# Minibinder interface with Terribacillus phage tail assembly chaperone G

Target sequence: MALTLKLTLTDDKGKQKEKLYTINKVKAVFLRKALEQDMRIDYTEMKLEVVDELVGFCVDVFGHQFSADEFYEGLNTDELFQTVGRIKAYCRGVQGITEANPPAADEEFEENKDTEPVGK

Starting binder, 89 residues: MTKAEKIFKINWLVSGVEMFFDAAIVLGLFSEKSEEIIKKMEVLKDALDDHPAVKGKVAKGIDKFKENPQEKYVEYILDKVNKALELLQ

The two are predicted to dock like this:
């Protein structure tokens, strides 16, 4: 099963472009590294060097199709850690993960918005 | 700390609990790592002062886990925090 990551990147003209990156197989080394990281890293503190290590892991898993800088640029702050977690879950063989990006939170409520404007 | 910075920190902490918990299960270390899971869940709980309903549910989940360490209590805590985050973002 393939995993797709979407990064929203800025081109040389300052325009936002969505780039799609795909992997189909995960080598066993990434499963082992994901498990080692999660047993070693102290998640009770958020340190930049730890965040950089997690981002570097994601870059490695995707075969360097993008850089760490592009990973940071291409994701919103509210999706960064969930994206890392979904990539790690894919490395562990969790079924049903086809997109690394988490669902957007505002999409959850769009169907339940019952606003009928009085058009006078 | 601003409201946005607190929410960002909660996202980090809940993701960290989930990643550690999942790895411990895959490695067969859940029992051996239960105290470390408690530590991470306690830090997550302490970050929830502005959300007392969620904090209360997390606190109860931690108490149940301390009495009888089971995967379902961790899953309960993760579910409650992630659902609360969806409403805050």
């Amino acid at each position: 099963m393939a995993l797709t990551l979407k990064l929203t990147l800025t081109d040389d003209k300052g325009k936002q472009k969505e780039k799609l990156y795909t992997i189909n197989k995960v080598k066993a080394v990434f499963l082992r590294k994901a498990l080692e990281q999660d047993m070693r890293i102290d998640y009770t503190e958020m340190k930049l060097e730890v965040v950089d290590e997690l981002v570097g892991f994601c870059v490695d898993v995707f075969g360097h199709q993008f850089s760490a800088d592009e990973f940071y640029e291409g994701l919103n702050t509210d999706e960064l850690f969930q994206t890392v977690g979904r990539i790690k879950a894919y490395c562990r063989g969790v079924q049903g993960i086809t997109e690394a990006n988490p669902p957007a939170a505002d999409e959850e409520f769009e169907e339940n918005k019952d606003t009928e404007p009085v058009g006078k | 700390m601003t409201k946005a910075e607190k929410i960002f920190k909660i996202n980090w902490l809940v993701s960290g609990v989930e990643m550690f918990f999942d790895a411990a299960i895959v490695l067969g270390l859940f029992s051996e790592k239960s105290e470390e899971i408690i530590k991470k869940m306690e830090v997550l709980k302490d970050a929830l002062d502005d959300h007392p309903a969620v904090k209360g549910k997390v606190a109860k989940g931690i108490d149940k886990f301390k009495e009888n360490p089971q995967e379902k209590y961790v899953e309960y805590i993760l579910d409650k925090v992630n659902k609360a985050l969806e409403l805050l973002q």

## The site

The target was phage tail assembly chaperone G from Terribacillus, possibly a single domain of it. Its site combined a helical stretch bearing Leu35, Asp38 and Met39, a loop from Ile41 to Met46, and further helical surface including Val50, Leu54, Phe81 and Arg92. The starting binder approached mainly through helix 1.

All structures and outcomes here were predicted by modelling, and none was checked by experiment. Each variant was made from, and compared with, the best design at that point, called the parent.

## Around target Leu35 and Met39

L13F/F20K changed two helix 1 residues: binder Leu13 had rested against target Thr44, and Phe20 against target Met39. The predicted affinity showed a steep decline from the parent. No reliable pose emerged. A charged lysine was probably a poor partner for the methionine, although the extra bulk at position 13 may also have mattered.

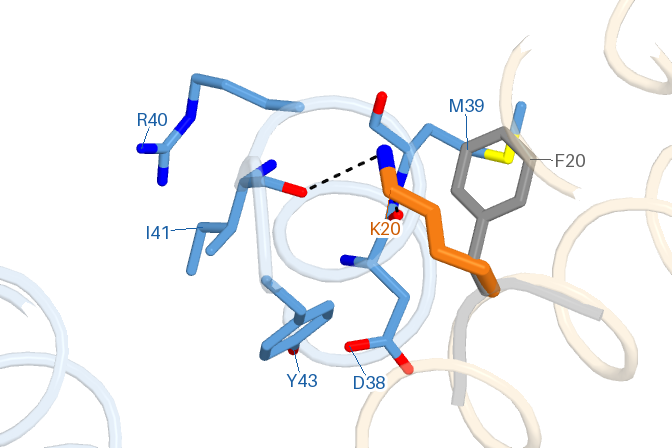
F20K beside target Asp38, Met39 and Tyr43, with the old side chain gray, the new one orange and target residues blue. Dashes in these pictures mark polar contacts in a single prediction; the text goes by what most predictions agree on, which may be fewer bonds.

F20M/V26S replaced the same phenylalanine along with binder Val26, which had touched target Leu35. When these were introduced, the predicted verdict for binding was severe impairment. The model could not place the binder with confidence. Methionine kept position 20 nonpolar but lacked a flat ring, and serine offered a leucine little, so either could have weakened this patch.

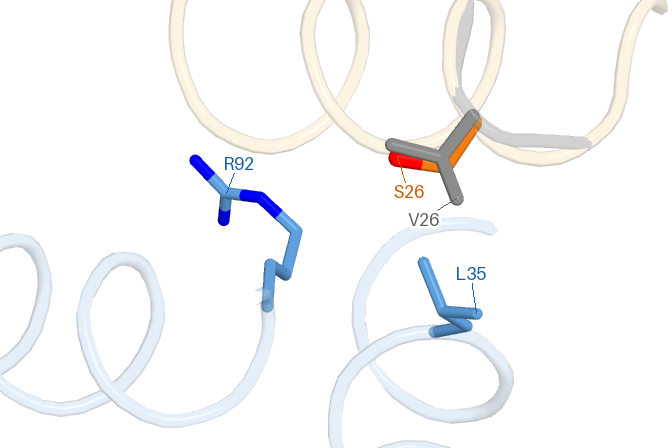
V26S near target Leu35 and Arg92, with the variant laid onto the parent's pose.

L29I/K33V altered helix 2, where binder Leu29 and Lys33 had only grazed target Met39. The takeaway was that predicted binding deteriorated. The pose was uncertain, and such marginal contacts did not explain the loss. Both new residues branch at the beta carbon, which may have suited the helix less well.

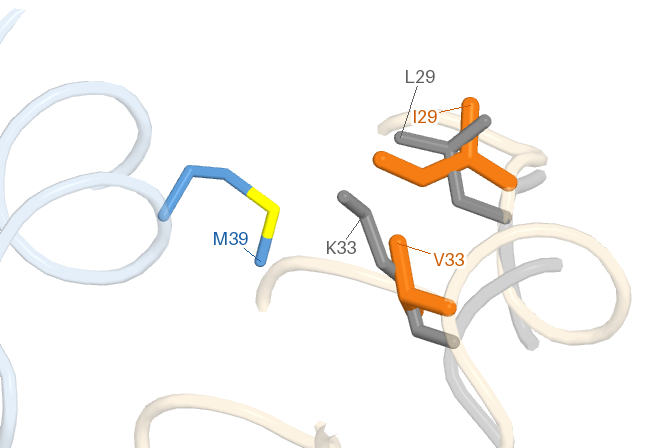
L29I/K33V beside target Met39.

## The Tyr43 loop and the neighbouring pocket

W12V/D22E replaced binder Trp12, which had hydrogen-bonded to the backbone of target Tyr43 and Glu45 and filled a pocket formed by those residues, Met46, Val50, Val51, Leu54 and Phe81. Binder Asp22 had lain against target Arg92 in a salt bridge. Carrying this pair, the binder was predicted to be impaired relative to the parent. No dependable pose was found. Glutamate preserved the charge, so the likelier cause was a valine too small for the pocket.

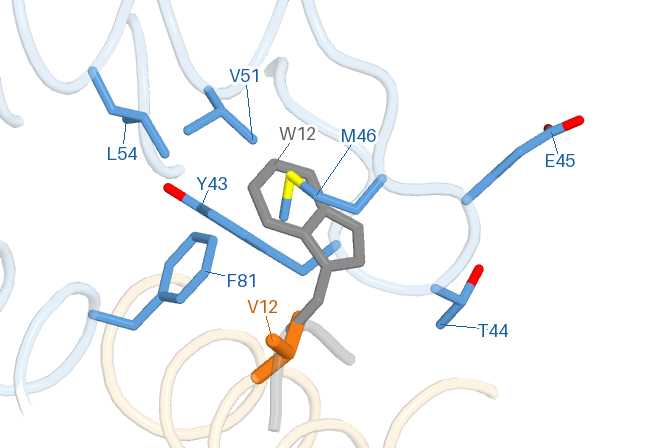
W12V among target Tyr43, Met46, Val51, Leu54 and Phe81.

K40F/K83R replaced binder Lys40, which had brushed target Tyr43 and Thr44, and Lys83 in helix 4, which had no lasting target contact. With these replacements, predicted binding came out much stronger, and the variant became the parent. Phe40 settled against target Thr44, as did the neighbouring binder Lys39, while Arg83 remained without a steady partner. A ring covering the threonine's methyl group was a plausible explanation, though neither replacement was tried alone.

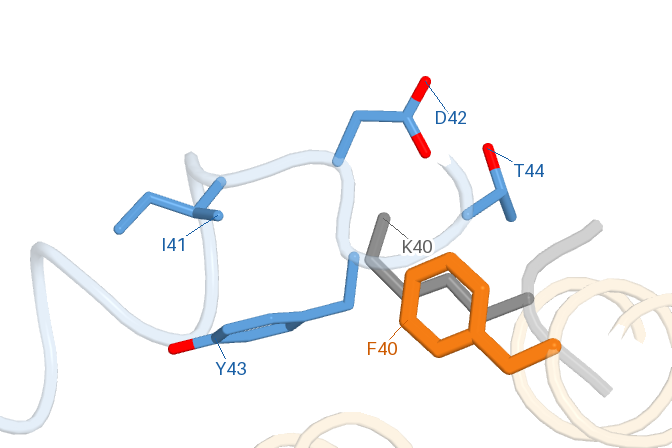
K40F beside target Ile41, Asp42, Tyr43 and Thr44.

W12I/K80R replaced the pocket tryptophan and binder Lys80, which formed a salt bridge with target Asp114 in the parent. Modelled affinity declined sharply. Arg80 kept that bridge, but Ile12 reached only target Phe81, and the backbone hydrogen bonds disappeared. The pose shifted: binder Phe8 left target Met46 and binder Lys39 left target Thr44, while binder Lys64 and Tyr76 met the target's tail around Pro117. These outlying contacts apparently could not make up for an underfilled pocket.

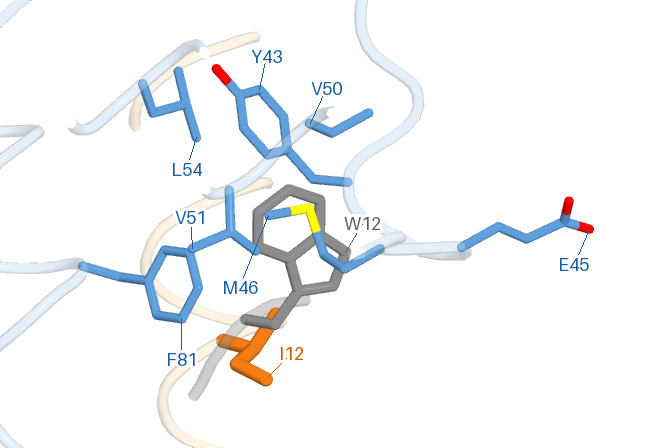
W12I among target Tyr43, Met46, Val50, Leu54 and Phe81.

G16E/K80H changed binder Gly16, which had lightly touched target Tyr43, and the lysine paired with target Asp114. The computed verdict for binding was major impairment, with no trustworthy pose. Glutamate may have forced bulk and charge into a space where glycine let the helix approach closely. Histidine, being mostly neutral, would also be less likely to hold the salt bridge.

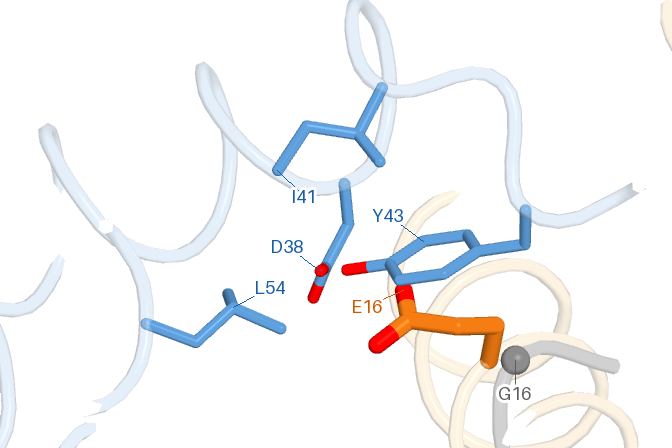
G16E near target Asp38, Ile41, Tyr43 and Leu54, with the variant laid onto the parent's pose.

## Along helix 1, facing target Asp38 and Phe81

A23E/K64N replaced binder Ala23, which had sat against target Asp38, and Lys64 in helix 3, which had no persistent contact. The takeaway from the model was that binding deteriorated greatly. The binder had no convincing placement. Repulsion between the new glutamate and target Asp38 was a reasonable inference.

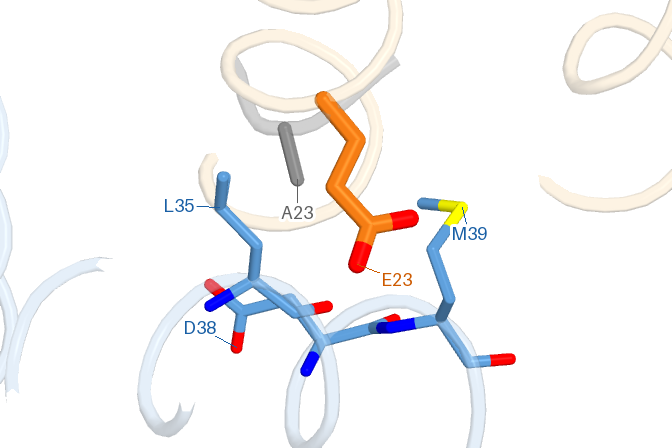
A23E beside target Leu35, Asp38 and Met39, with the variant laid onto the parent's pose.

W12F/A23T changed both the tryptophan in the pocket and the alanine facing target Asp38. Carrying these, the binder was improved in predicted binding and became the parent. Phe12 gave up the backbone hydrogen bonds and the reach to target Val51 and Leu54, but still contacted Tyr43, Glu45, Met46, Val50 and Phe81. Thr23 hydrogen-bonded to target Asp38 and packed against it, Leu35 and Met39.

Elsewhere, binder Phe8 gained target Leu80 and binder Phe40 gained target Tyr43, while binder Asp22 lost its packing against target Arg92 but kept the salt bridge. A smaller ring seemed sufficient for the pocket, and threonine's hydroxyl and methyl suited a mixed acidic and nonpolar patch. Their separate contributions were unresolved.

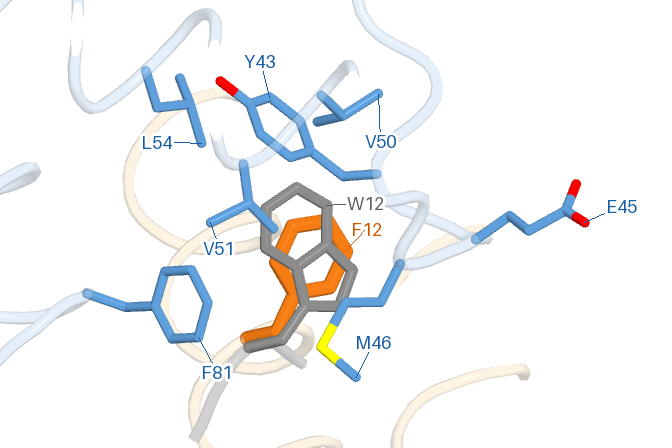
W12F among target Tyr43, Glu45, Met46, Val50 and Phe81.

N11E/M19A replaced binder Asn11, at the fringe of target Asp78, Phe81 and Gln82, and Met19, which had stretched across target Tyr43, Gly85 and Lys88. With this pair, predicted binding came out far weaker than for the parent. Glu11 made no stable contact, and Ala19 only skimmed target Arg92. Shortening the methionine probably uncovered the surface over target Gly85, though added negative charge near target Asp78 could have contributed.

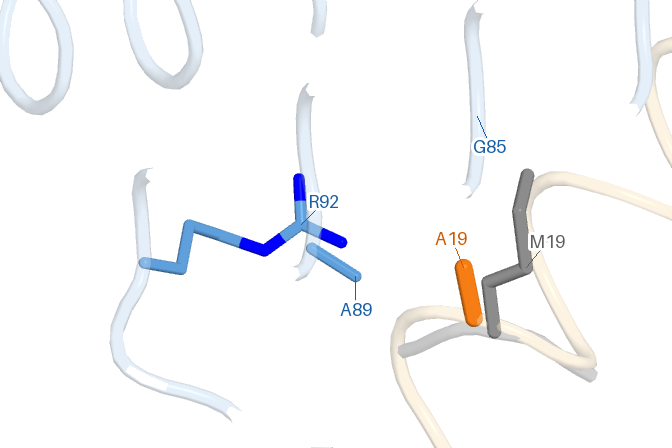
M19A near target Gly85, Ala89 and Arg92, with the parent laid onto the new pose.

F12V/F40M removed two binder rings, Phe12 from the pocket and Phe40 from target Tyr43 and Thr44. Predicted affinity showed a large decline. Met40 retained both partners, whereas Val12 touched only target Met46 and Phe81. The binder moved, separating its Phe8 from target Met46 and Leu80 and its Lys39 from target Thr44. The pattern again suggested that the pocket was inadequately filled.

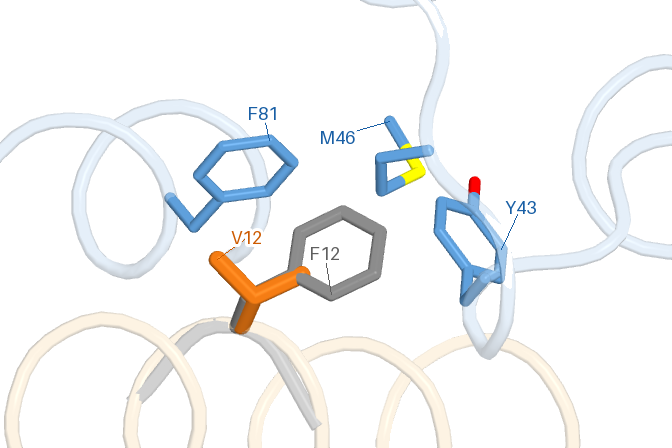
F12V near target Tyr43, Met46 and Phe81, with the parent laid onto the new pose.

F12I/L29W replaced the pocket phenylalanine and binder Leu29, at the edge of target Met39. Once they were introduced, the predicted verdict was substantial impairment. No pose could be assigned confidently. Every variant with valine or isoleucine at position 12 had lost ground, consistent with a preference for an aromatic ring, although the bulky Trp29 may have added strain.

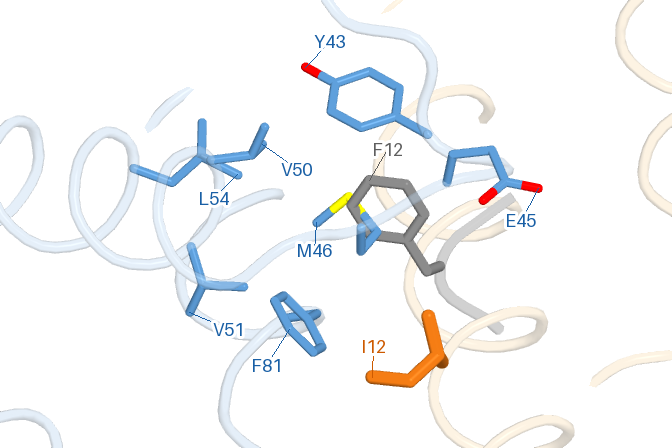
F12I among target Tyr43, Met46, Val50, Leu54 and Phe81.

## The surface from target Asp38 to Thr44

F20G/L87M replaced binder Phe20, the partner of target Met39, and Leu87, which had no steady contact in this parent. The takeaway was a marked deterioration in expected binding. The model found no settled arrangement. Glycine removed the ring entirely and tends to destabilize helices, making it the more probable cause.

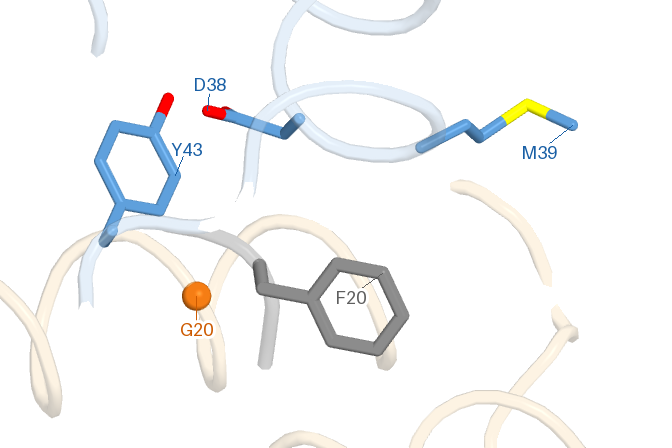
F20G beside target Asp38, Met39 and Tyr43.

T23D/V43A changed binder Thr23, which had hydrogen-bonded to target Asp38 and touched Leu35 and Met39, and binder Val43, which had leaned on target Thr44. Carrying both, the binder was predicted to be strongly impaired. Its pose was unreliable. Like the earlier glutamate, Asp23 would have set a carboxylate against target Asp38, and alanine would have covered less of target Thr44.

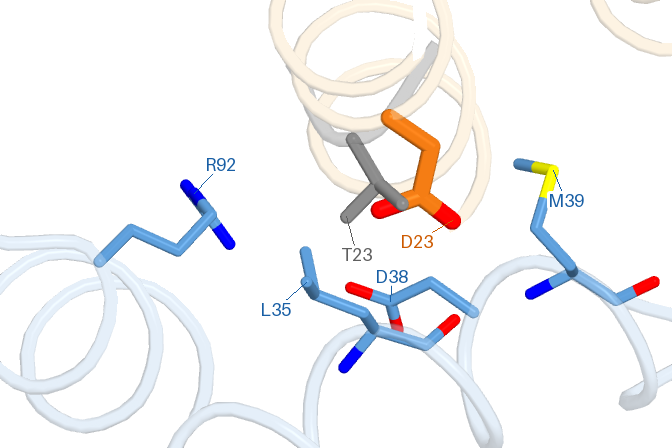
T23D near target Leu35, Asp38, Met39 and Arg92, with the variant laid onto the parent's pose.

L13F/A24L enlarged binder Leu13, beside target Thr44, and Ala24, which had scarcely reached target Met39. With these replacements, computed binding came out much weaker than for the parent. No credible pose resulted. Crowding was possible at either position; both variants containing Phe13 had fared poorly, but each carried another replacement.

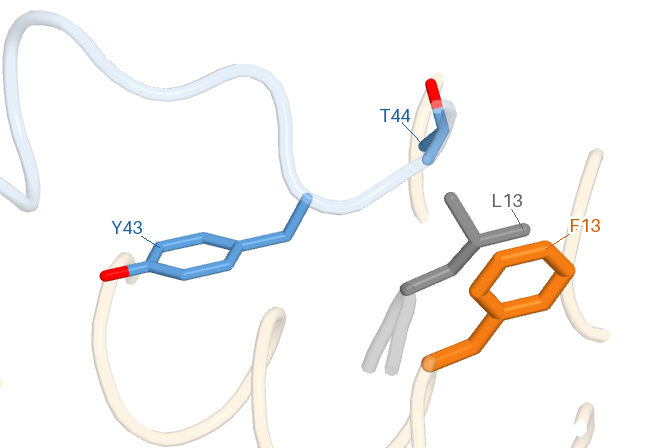
L13F beside target Tyr43 and Thr44.

F20H/Q89M replaced the phenylalanine against target Met39 and the binder's terminal Gln89, which had touched target Asp78. Predicted affinity declined from the parent. His20 still met target Met39 and added a hydrogen bond to the backbone of target Asp38, while Met89 stayed against target Asp78. The pose shifted, bringing binder Lys64 and Tyr73 to target Phe109 and binder Tyr76 to target Ala104. The contacts did not readily explain the decline, although a polar ring may have matched methionine less well.

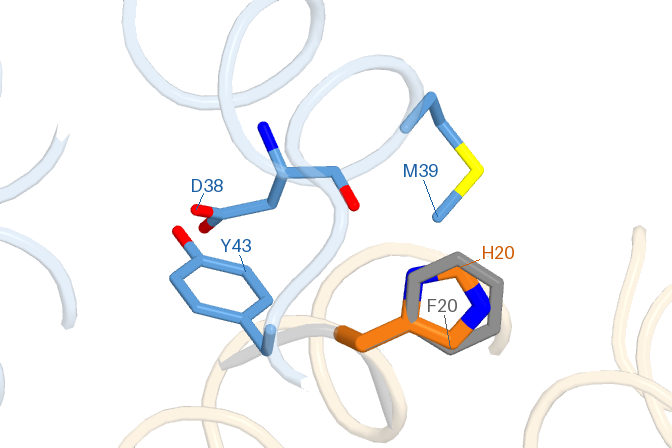
F20H beside target Asp38, Met39 and Tyr43, with the parent laid onto the new pose.

L13N/E86H replaced the leucine against target Thr44 and binder Glu86, which had lain near the like charge of target Glu110. When they were introduced, the modelled verdict was heavy impairment. The binder's position was uncertain. Any relief from repulsion was apparently outweighed, perhaps by the loss of leucine's nonpolar packing. Together with the Phe13 variants, this suggested that both size and hydrophobicity mattered at position 13.

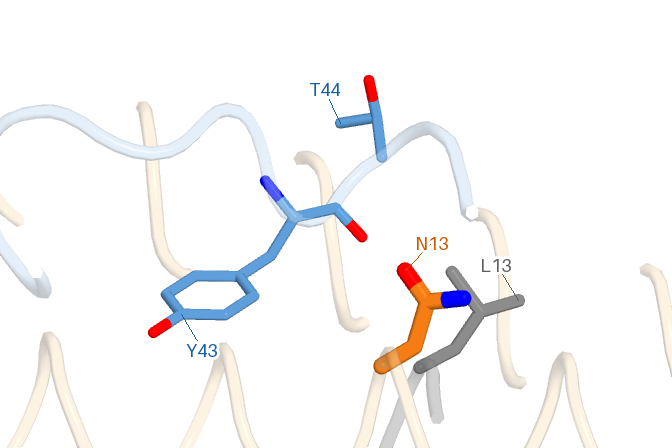
L13N beside target Tyr43 and Thr44, with the variant laid onto the parent's pose.

F40S/V43Y changed binder Phe40, which had covered target Tyr43 and Thr44, and binder Val43, also against target Thr44. The takeaway was that predicted binding deteriorated considerably. No confident model of the complex emerged. Serine probably left the loop exposed, while tyrosine may have been too large for the valine's place.

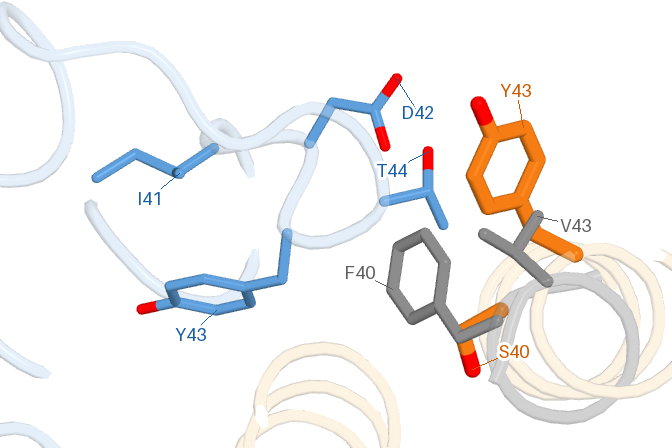
F40S/V43Y beside target Ile41, Asp42, Tyr43 and Thr44.

## What the target wanted from a binder

The best design carried W12F/A23T/K40F/K83R. It had a confidently modelled interface and was predicted to bind far better than the starting binder.

Final sequence: MTKAEKIFKINFLVSGVEMFFDTAIVLGLFSEKSEEIIKFMEVLKDALDDHPAVKGKVAKGIDKFKENPQEKYVEYILDKVNRALELLQ

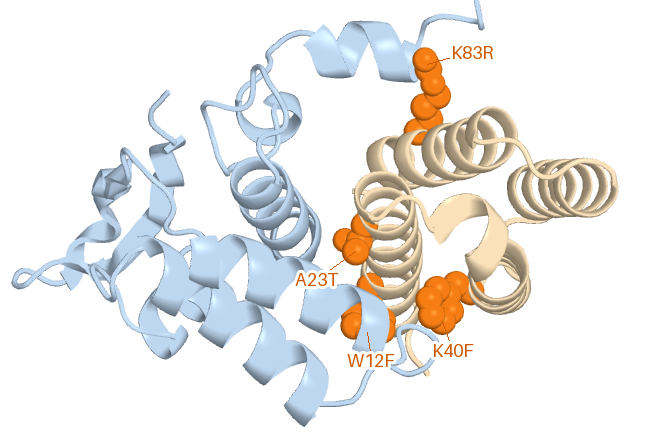
The final complex, with the target pale blue, the binder pale orange and side chains differing from the start shown as orange spheres.

Because replacements came in pairs, preferences at individual positions remained inferences. The predictions favored an aromatic residue at binder position 12, in the pocket around target Met46 and Phe81, with binder Phe8 alongside. They favored a long nonpolar Met19 across target Tyr43, Gly85 and Lys88, and binder Phe20, Val26 and Leu27 over the target's Leu35 and Met39 patch. Binder Leu13, Phe40 and Val43 supplied nonpolar cover for target Thr44.

The favored polar contacts were a small, neutral hydrogen-bond donor, binder Thr23, facing target Asp38, and an acidic binder Asp22 paired with target Arg92.

The predictions argued against valine or isoleucine at binder position 12, acids at 16 or 23, and truncation at 19 or 40. They also disfavored phenylalanine or asparagine at 13, and lysine, methionine, glycine or histidine at 20. Extra contacts toward the target's C-terminal end did not rescue predicted binding in variants that altered these central positions.